The target was a bacterial DUF5655 domain-containing protein.

Target sequence: MNKYLSCSEIYDAMKSLAINQTIERKYAYEFKLTNGQVIYVKRLLDSQAYQDEPFRLMIHPALFALKTELQQIEGVKFKFGEKGNMNTAFAKYPNSSTSQSKSNPTKYGIGVNFKSEQALKELINFLRNLVTE

Starting minibinder sequence: SKKKEKKKMKKQLKKEGGLSDKEAEEIANKVFKLAEKHSKKDISRRTLLIALISALFAQGQHGPYVDVIESIVDKALQ

The two are predicted to dock like this:
Amino acid sequence: MNKYLSCSEIYDAMKSLAINQTIERKYAYEFKLTNGQVIYVKRLLDSQAYQDEPFRLMIHPALFALKTELQQIEGVKFKFGEKGNMNTAFAKYPNSSTSQSKSNPTKYGIGVNFKSEQALKELINFLRNLVTE
Amino acid sequence: SKKKEKKKMKKQLKKEGGLSDKEAEEIANKVFKLAEKHSKKDISRRTLLIALISALFAQGQHGPYVDVIESIVDKALQ
Repeated sequence: MNKYLSCSEIYDAMKSLAINQTIERKYAYEFKLTNGQVIYVKRLLDSQAYQDEPFRLMIHPALFALKTELQQIEGVKFKFGEKGNMNTAFAKYPNSSTSQSKSNPTKYGIGVNFKSEQALKELINFLRNLVTE
Repeated sequence: SKKKEKKKMKKQLKKEGGLSDKEAEEIANKVFKLAEKHSKKDISRRTLLIALISALFAQGQHGPYVDVIESIVDKALQ
């Protein structure tokens, strides 16, 4: 069985949901929800698909406060904490605790992988509705 | 009353969040305005969490309080 979506599959799913892509960086795509949330999709080769790591999509680390609700979404795997979730390309996210560069600090998010496009759609819909309700 | 919870949130935003008095006041006011918009009777823990998280998105980058959001809300409700 397939285990997890590739970066290209995640990107295509984000585009199919008409999520606004604000900027393309060398290592990540940046998407912005209408409620101001920023999501990053890594630009990794598809040869790393079907494994539960690396984590390929990032959501804002403040969402850790809703961990219990997030983990109820079927087919979604989360990695909380900075390890494996750090990149200078996550420009709108907070600095990692291990960042040493003030001019180009390393940022971090919550890592996410999906077993299906439907799982991705459920997470995005949860996030879209979070602040308007 | 909601005034008590808002005062506690401002206090915790300063203490755990590292915000100035003005920043903490502004965030606490925004949080409770959002919370009252969604819940007129009782302000739930979930409503405060979402309102505080939403305030972070509006700031764009962060705040030192990202890691202590649950603690700030829980102490405001004590």

All structures, and every verdict on whether binding rose, fell or held, were computed rather than measured.

## Design 1: I50R and D67S

Binder I50, in helix 3, rested against target L130, while D67, in helix 4, only grazed target Y108. With the swaps I50R and D67S, computed binding went up, and this design became the incumbent.

The binder shifted its position. R50 lay against target L66, F126 and L130, formed a salt bridge with E69, and hydrogen-bonded to the backbone of N129 and L130. Binder L34 gained contact with target V131, while binder H38 stopped packing against target E133. Arginine probably suited this site because its aliphatic stem could cover hydrophobic residues while its charged tip reached polar partners, although its effect was not separated from that of D67S.

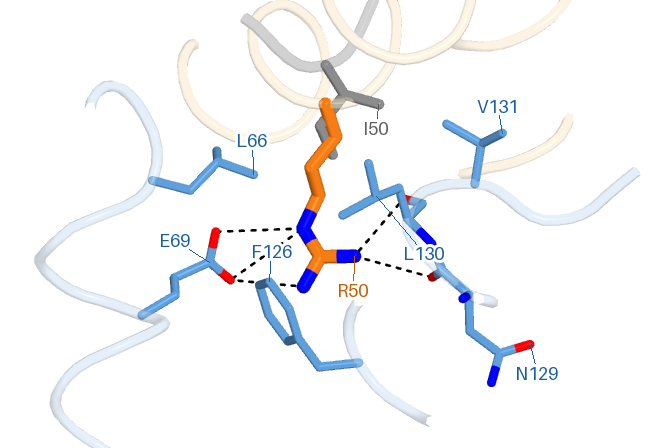
I50R beside target L66, E69, F126, N129 and L130, with the old side chain gray, the new one orange and target residues blue. In every panel, a dashed line is a polar contact in that particular model; the description keeps to bonds found in a majority of the models.

## Design 2: R50K and H62E

R50K replaced the arginine linking target E69 to the N129 and L130 backbone, and H62E changed a binder loop residue that brushed target H60, K92 and P94. The pair underperformed the incumbent in silico and was dropped.

K50 kept the salt bridge and the packing against target L66 and L130, but lost F126 and the backbone hydrogen bonds. Binder E62 lay against target K92, and binder I69 lost contact with target A62. Lysine lacks arginine's broad, planar array of hydrogen-bond donors, so charge alone may have been insufficient, though H62E could also have contributed.

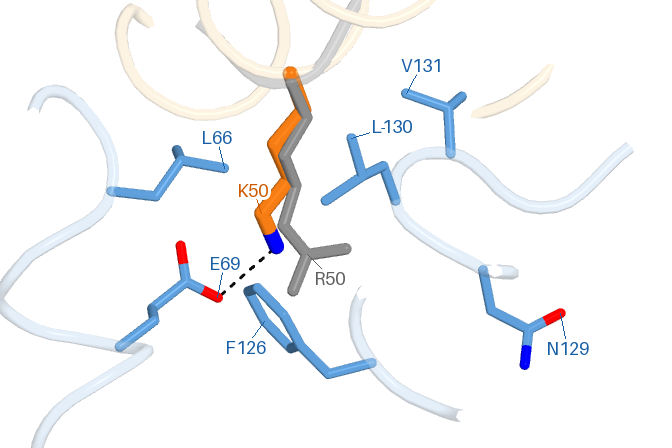
R50K among target L66, E69, F126, N129 and L130.

## Design 3: R46K and L49F

Both swaps fell in binder helix 3, where R46 formed a salt bridge with target E69 and L49 touched target L66. Computed binding went down sharply, and neither was kept.

K46 preserved the salt bridge, while F49 met target A65 instead of L66. Binder H62 gained a backbone hydrogen bond to target H60, but R50 lost its bond to target N129, and I69 its contact with target A62. The bulky ring may have disturbed the seating of the helix, although the lysine could not be excluded as a cause.

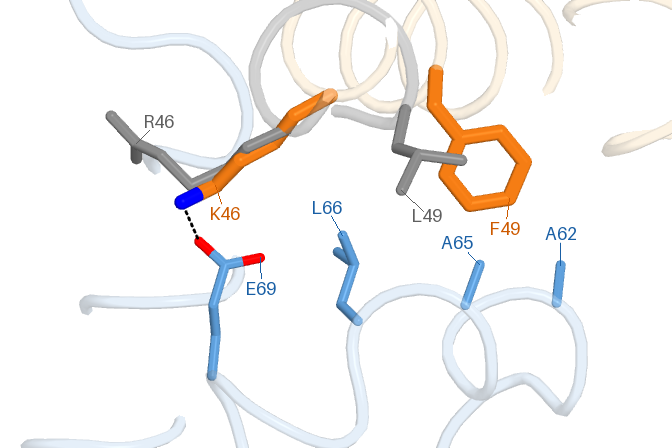
L49F and R46K opposite target A62, A65, L66 and E69.

## Design 4: R46N, R50N, S54L and V66L

Binder R46 and R50 both paired with target E69, S54 skimmed target L130 and V131, and V66, in helix 4, sat against target P61 and A62. Together, the swaps were predicted to weaken binding greatly, and the incumbent stood.

The binder could not be placed reliably, so its new contacts were unknown. Removing both positive charges beside target E69, along with the long reach of R50, was one plausible cause.

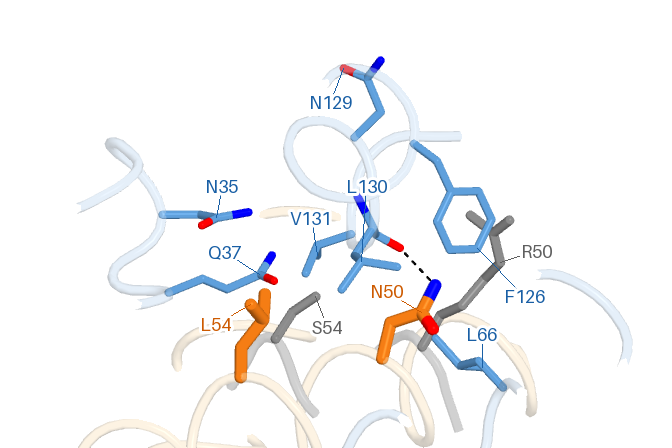
R50N and S54L near target Q37, L66, F126, L130 and V131.

## Design 5: R46N and G63N

R46N removed a salt bridge to target E69, and G63N added a side chain at a binder loop position with no lasting target contact. This design outperformed the incumbent in silico and replaced it.

N46 hydrogen-bonded to target E69, which still had binder R50 as a charged partner, while N63 made no persistent contact. Position 46 evidently tolerated a neutral polar residue, but the contacts did not explain the gain.

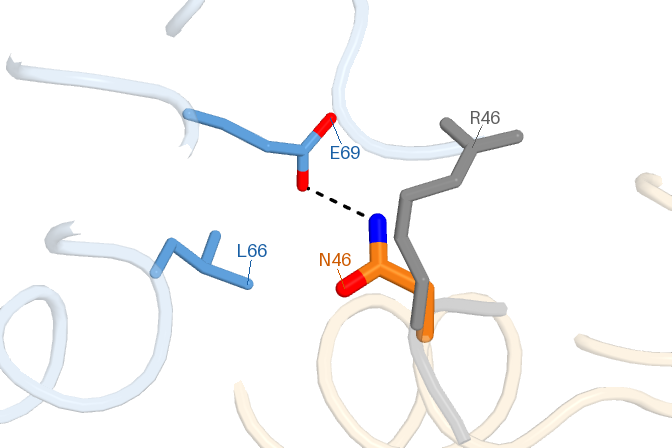
R46N next to target L66 and E69.

## Design 6: N46R and E70L

N46R restored arginine where the binder's asparagine had hydrogen-bonded to target E69, and E70L replaced a helix 4 glutamate lying against target A65. Computed binding fell steeply, and the pair was discarded.

No dependable model of the complex emerged. Since earlier incumbents had accommodated R46, suspicion fell more on E70L, which put a hydrophobic side chain where a polar one may have been preferred.

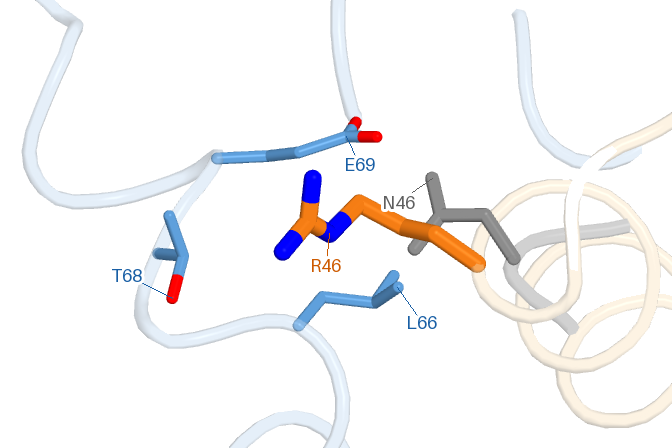
N46R facing target L66, T68 and E69.

## Design 7: R50L and N63D

Binder R50 covered target L66, F126 and L130 while bonding to E69 and the nearby backbone; binder N63 had no regular partner. With R50L and N63D, the design underperformed in silico by a wide margin and was set aside.

Its position on the target was uncertain. Leucine could offer hydrophobic surface but none of arginine's polar bonds, a likely cost, while the effect of the new loop charge remained unknown.

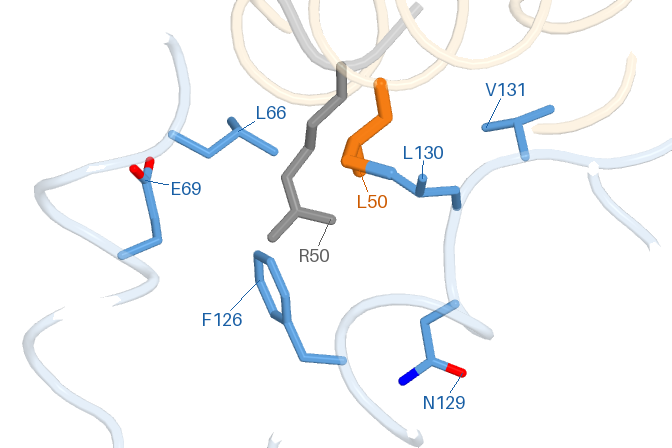
R50L amid target L66, E69, F126, N129 and L130.

## Design 8: L34F and R50V

L34F enlarged a binder helix 2 residue that lightly touched target V131, and R50V shortened the side chain spanning target E69 and L130. The prediction was for much weaker binding, leaving the incumbent in place.

New contacts could not be assigned with confidence. Valine is short, nonpolar and less favorable in helices, so it probably could not stand in for arginine. The added ring may have compounded the loss.

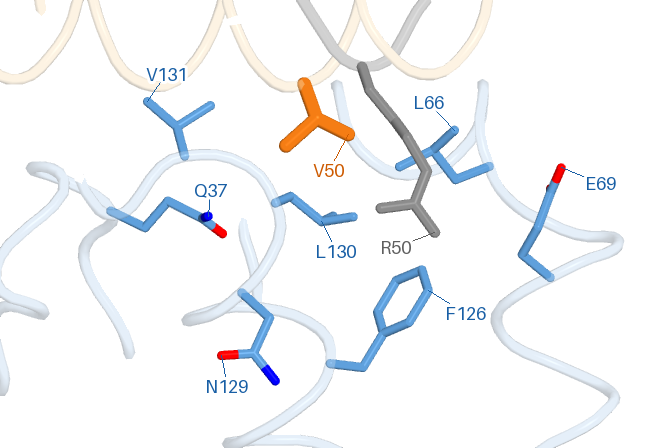
R50V with target L66, E69, F126, L130 and V131.

## Design 9: S54T and F57Q

In binder helix 3, S54 touched target V131, and F57 nestled among target Q37, H60, L63 and L130. After S54T and F57Q, computed binding went far down, and both were rejected.

The modelled arrangement was unreliable. A flexible, polar glutamine would probably fill the site less well than a flat hydrophobic ring, though threonine's extra methyl group might also have interfered.

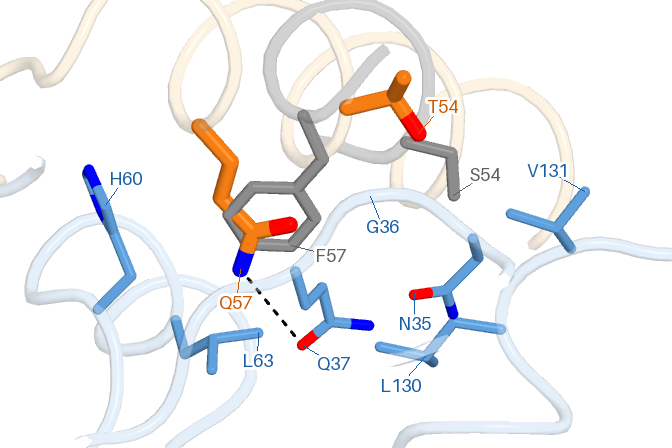
F57Q and S54T beside target Q37, H60, L63, L130 and V131.

## Design 10: R50W and S54N

R50W put an indole ring in place of the binder's salt bridge to target E69, and S54N enlarged the serine against target V131. The design greatly underperformed the incumbent in silico and went no further.

It yielded no trustworthy bound structure. Tryptophan has size and a hydrogen-bond donor but neither arginine's charge nor its flexibility, and asparagine may have added crowding one helical turn away.

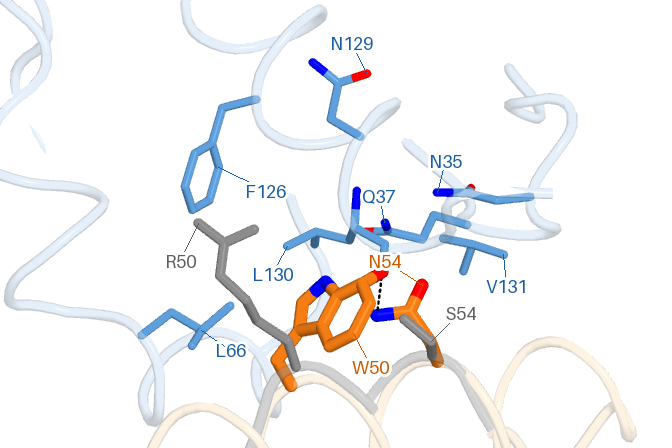
R50W and S54N near target L66, F126, N129, L130 and V131.

## Design 11: Q61R and E70W

Binder loop residue Q61 hydrogen-bonded to the backbone of target G36, touched V38 and H60, and bonded to H60 through its own backbone. Binder E70 rested on target A65. Q61R and E70W were predicted to weaken binding substantially and were not retained.

R61 had no stable contact, and binder H38 lost a hydrogen bond to target T132. W70 packed against target F64 and A65 and bonded to the A65 backbone. The lost loop contacts may have outweighed those additions, or the tryptophan may itself have been unfavorable.

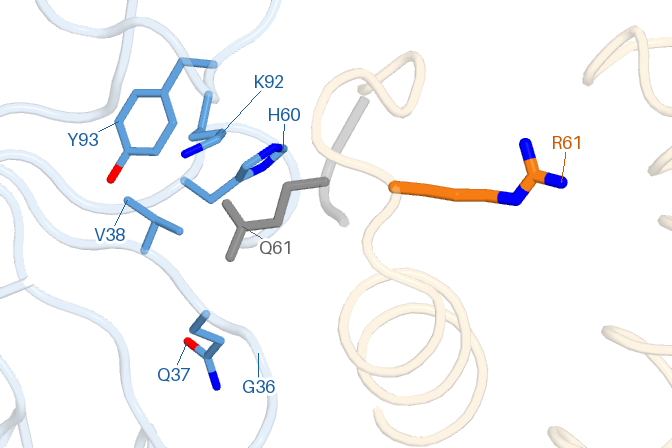
Q61R alongside target G36, Q37, V38 and H60.

## Design 12: K37M, R50T, I53Y and E70V

Binder K37, in helix 2, grazed target T132, and R50 held target E69 and the region around L130. Binder I53 and E70 touched target L66 and A65, respectively. With all four swapped, computed binding dropped heavily, and the incumbent remained.

The model did not settle on a credible placement. Threonine's inability to match the reach of R50 offered one explanation, but tyrosine's bulk and the other lost charges could also have mattered.

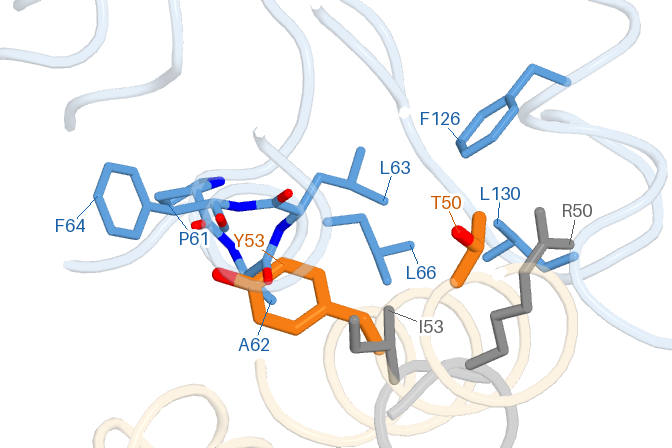
R50T and I53Y, laid onto the earlier design's pose, near target A62, L63, L66, F126 and L130.

## Design 13: R50W and E70L

These swaps replaced binder R50, the partner of target E69, N129 and L130, and binder E70, the neighbor of target A65. In silico, the design underperformed severely and was abandoned.

Its interface could not be resolved. Each swap had already accompanied a large loss with a different partner, which suggested that hydrophobic surface was a poor substitute at these positions without isolating either effect.

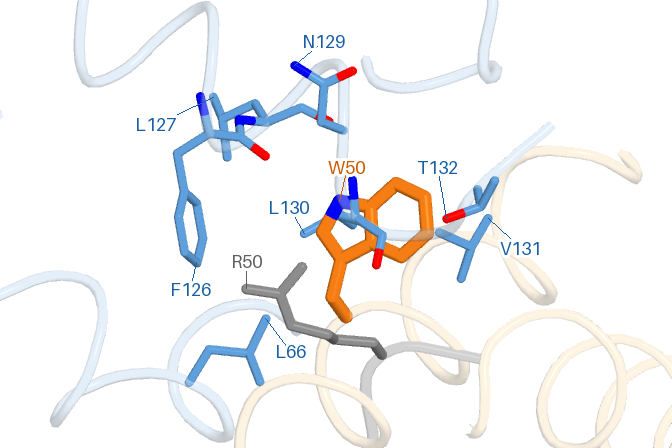
R50W, superimposed on the earlier design's pose, with target L66, F126, N129 and L130.

## Design 14: H38Y and F57H

Binder H38, in helix 2, touched target V131 and hydrogen-bonded to T132, while binder F57 occupied the site lined by target Q37, H60, L63 and L130. H38Y with F57H sent computed binding far down, so the incumbent was kept.

The bound geometry was too uncertain to interpret. Both positions remained aromatic, so a ring alone was apparently insufficient: histidine may have been too polar at 57, or tyrosine too long at 38.

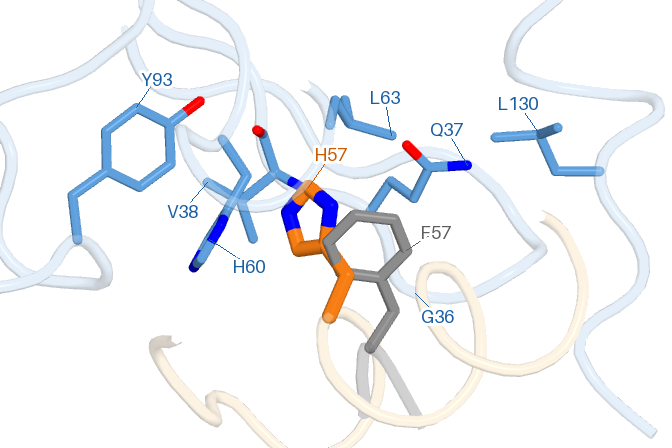
F57H among target Q37, H60, L63 and L130.

## Design 15: A51Q and A58L

In binder helix 3, A51 and A58 made only glancing contact with target V131 and N35, respectively. Enlarging them through A51Q and A58L was predicted to weaken binding markedly, and neither swap was adopted.

No convincing docked arrangement was found. One or both alanines may have been useful for their small size, which would let the helix approach the target closely.

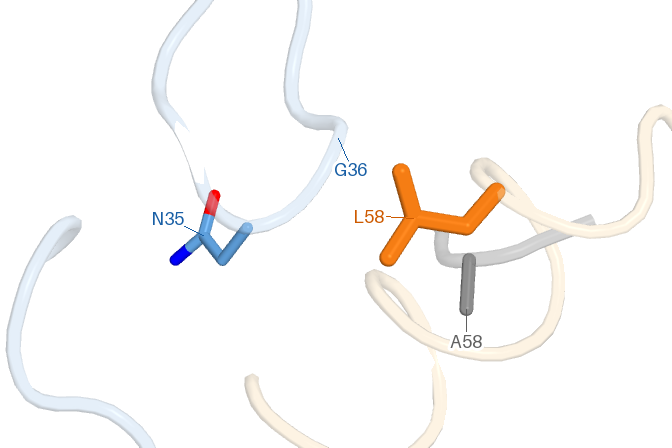
A58L, overlaid on the earlier design's pose, beside target N35 and G36.

## Design 16: Q12N, N46R, T47D and P64I

Binder N46 hydrogen-bonded to target E69, whereas Q12 in helix 1, T47 in helix 3 and P64 in the loop had no sustained target contact. The swaps were together predicted to strengthen binding, and all passed into a new incumbent.

R46 regained its salt bridge with target E69, I64 brushed target H60 and P94, and N12 and D47 made no steady contact. Binder A58 formed a backbone-to-backbone hydrogen bond with target N35. Binder H62 bonded to the target G36 backbone and, through its own backbone, to target H60. Meanwhile, binder R50, I53 and I69 lost their packing against target F126, L66 and A62, respectively. Removing proline may have freed the loop to make better polar contacts, but no single swap could be credited.

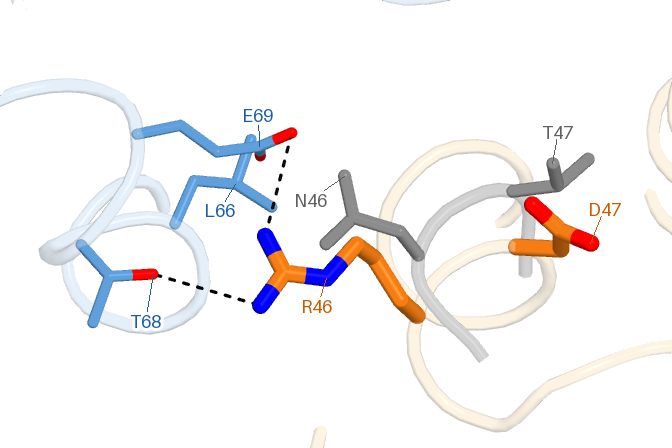
N46R and T47D opposite target L66, T68 and E69.

## Design 17: L34W and S54F

Binder L34 lay against target V131 and E133, and binder S54 also touched V131. With L34W and S54F, computed binding went down greatly, and the incumbent held.

The binder's placement became doubtful. Two large rings directed toward the same target valine probably demanded more room than was available.

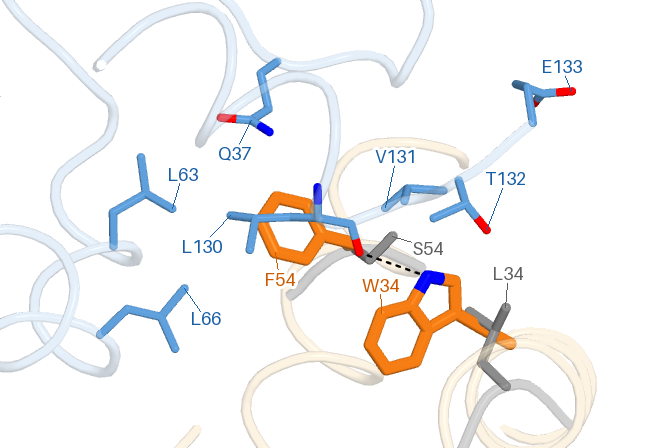
S54F and L34W near target L130, V131, T132 and E133.

## What the predictions favored

Design 16 was the best overall and far outperformed the starting binder in silico. It carried Q12N, T47D, I50R, G63N, P64I and D67S, with position 46 returned to arginine.

Final sequence: SKKKEKKKMKKNLKKEGGLSDKEAEEIANKVFKLAEKHSKKDISRRDLLRALISALFAQGQHNIYVSVIESIVDKALQ

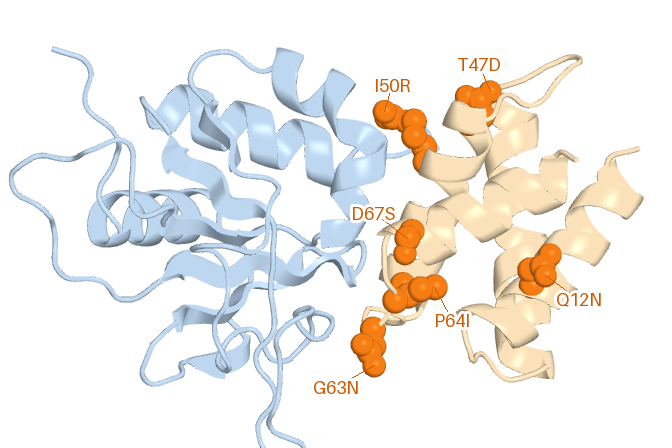
The whole final complex, with the target pale blue, the binder pale orange and side chains that differ from the start as orange spheres.

The predictions most consistently favored arginine at binder position 50, where it combined packing against target L66 and L130, a salt bridge to E69, and hydrogen bonds to the N129 and L130 backbone. Every design that replaced it underperformed, even with lysine, although each carried other swaps. Along the same helix, the favored pattern was phenylalanine at 57 for the site around target H60 and L63, leucine at 49, and small residues at 51, 54 and 58. Position 46 accepted either arginine or asparagine as a partner for target E69.

On one flank of the final model, binder L34 packed against target V131 and E133, K37 formed a salt bridge with target E133, and H38 hydrogen-bonded to the target T132 backbone. On the other, binder H62 bonded to target G36 and H60, Y65 lay against target P94 and Y108 and bonded to the N95 backbone, and V66 covered target A62, F64 and A65.

The predictions disfavored combinations that added bulk around target V131 or N35, made binder position 57 polar, or exchanged binder E70 for a hydrophobic residue. They favored a closely fitting helix with modest side chains around R50 and F57, flanked by polar groups able to reach the target's exposed backbone.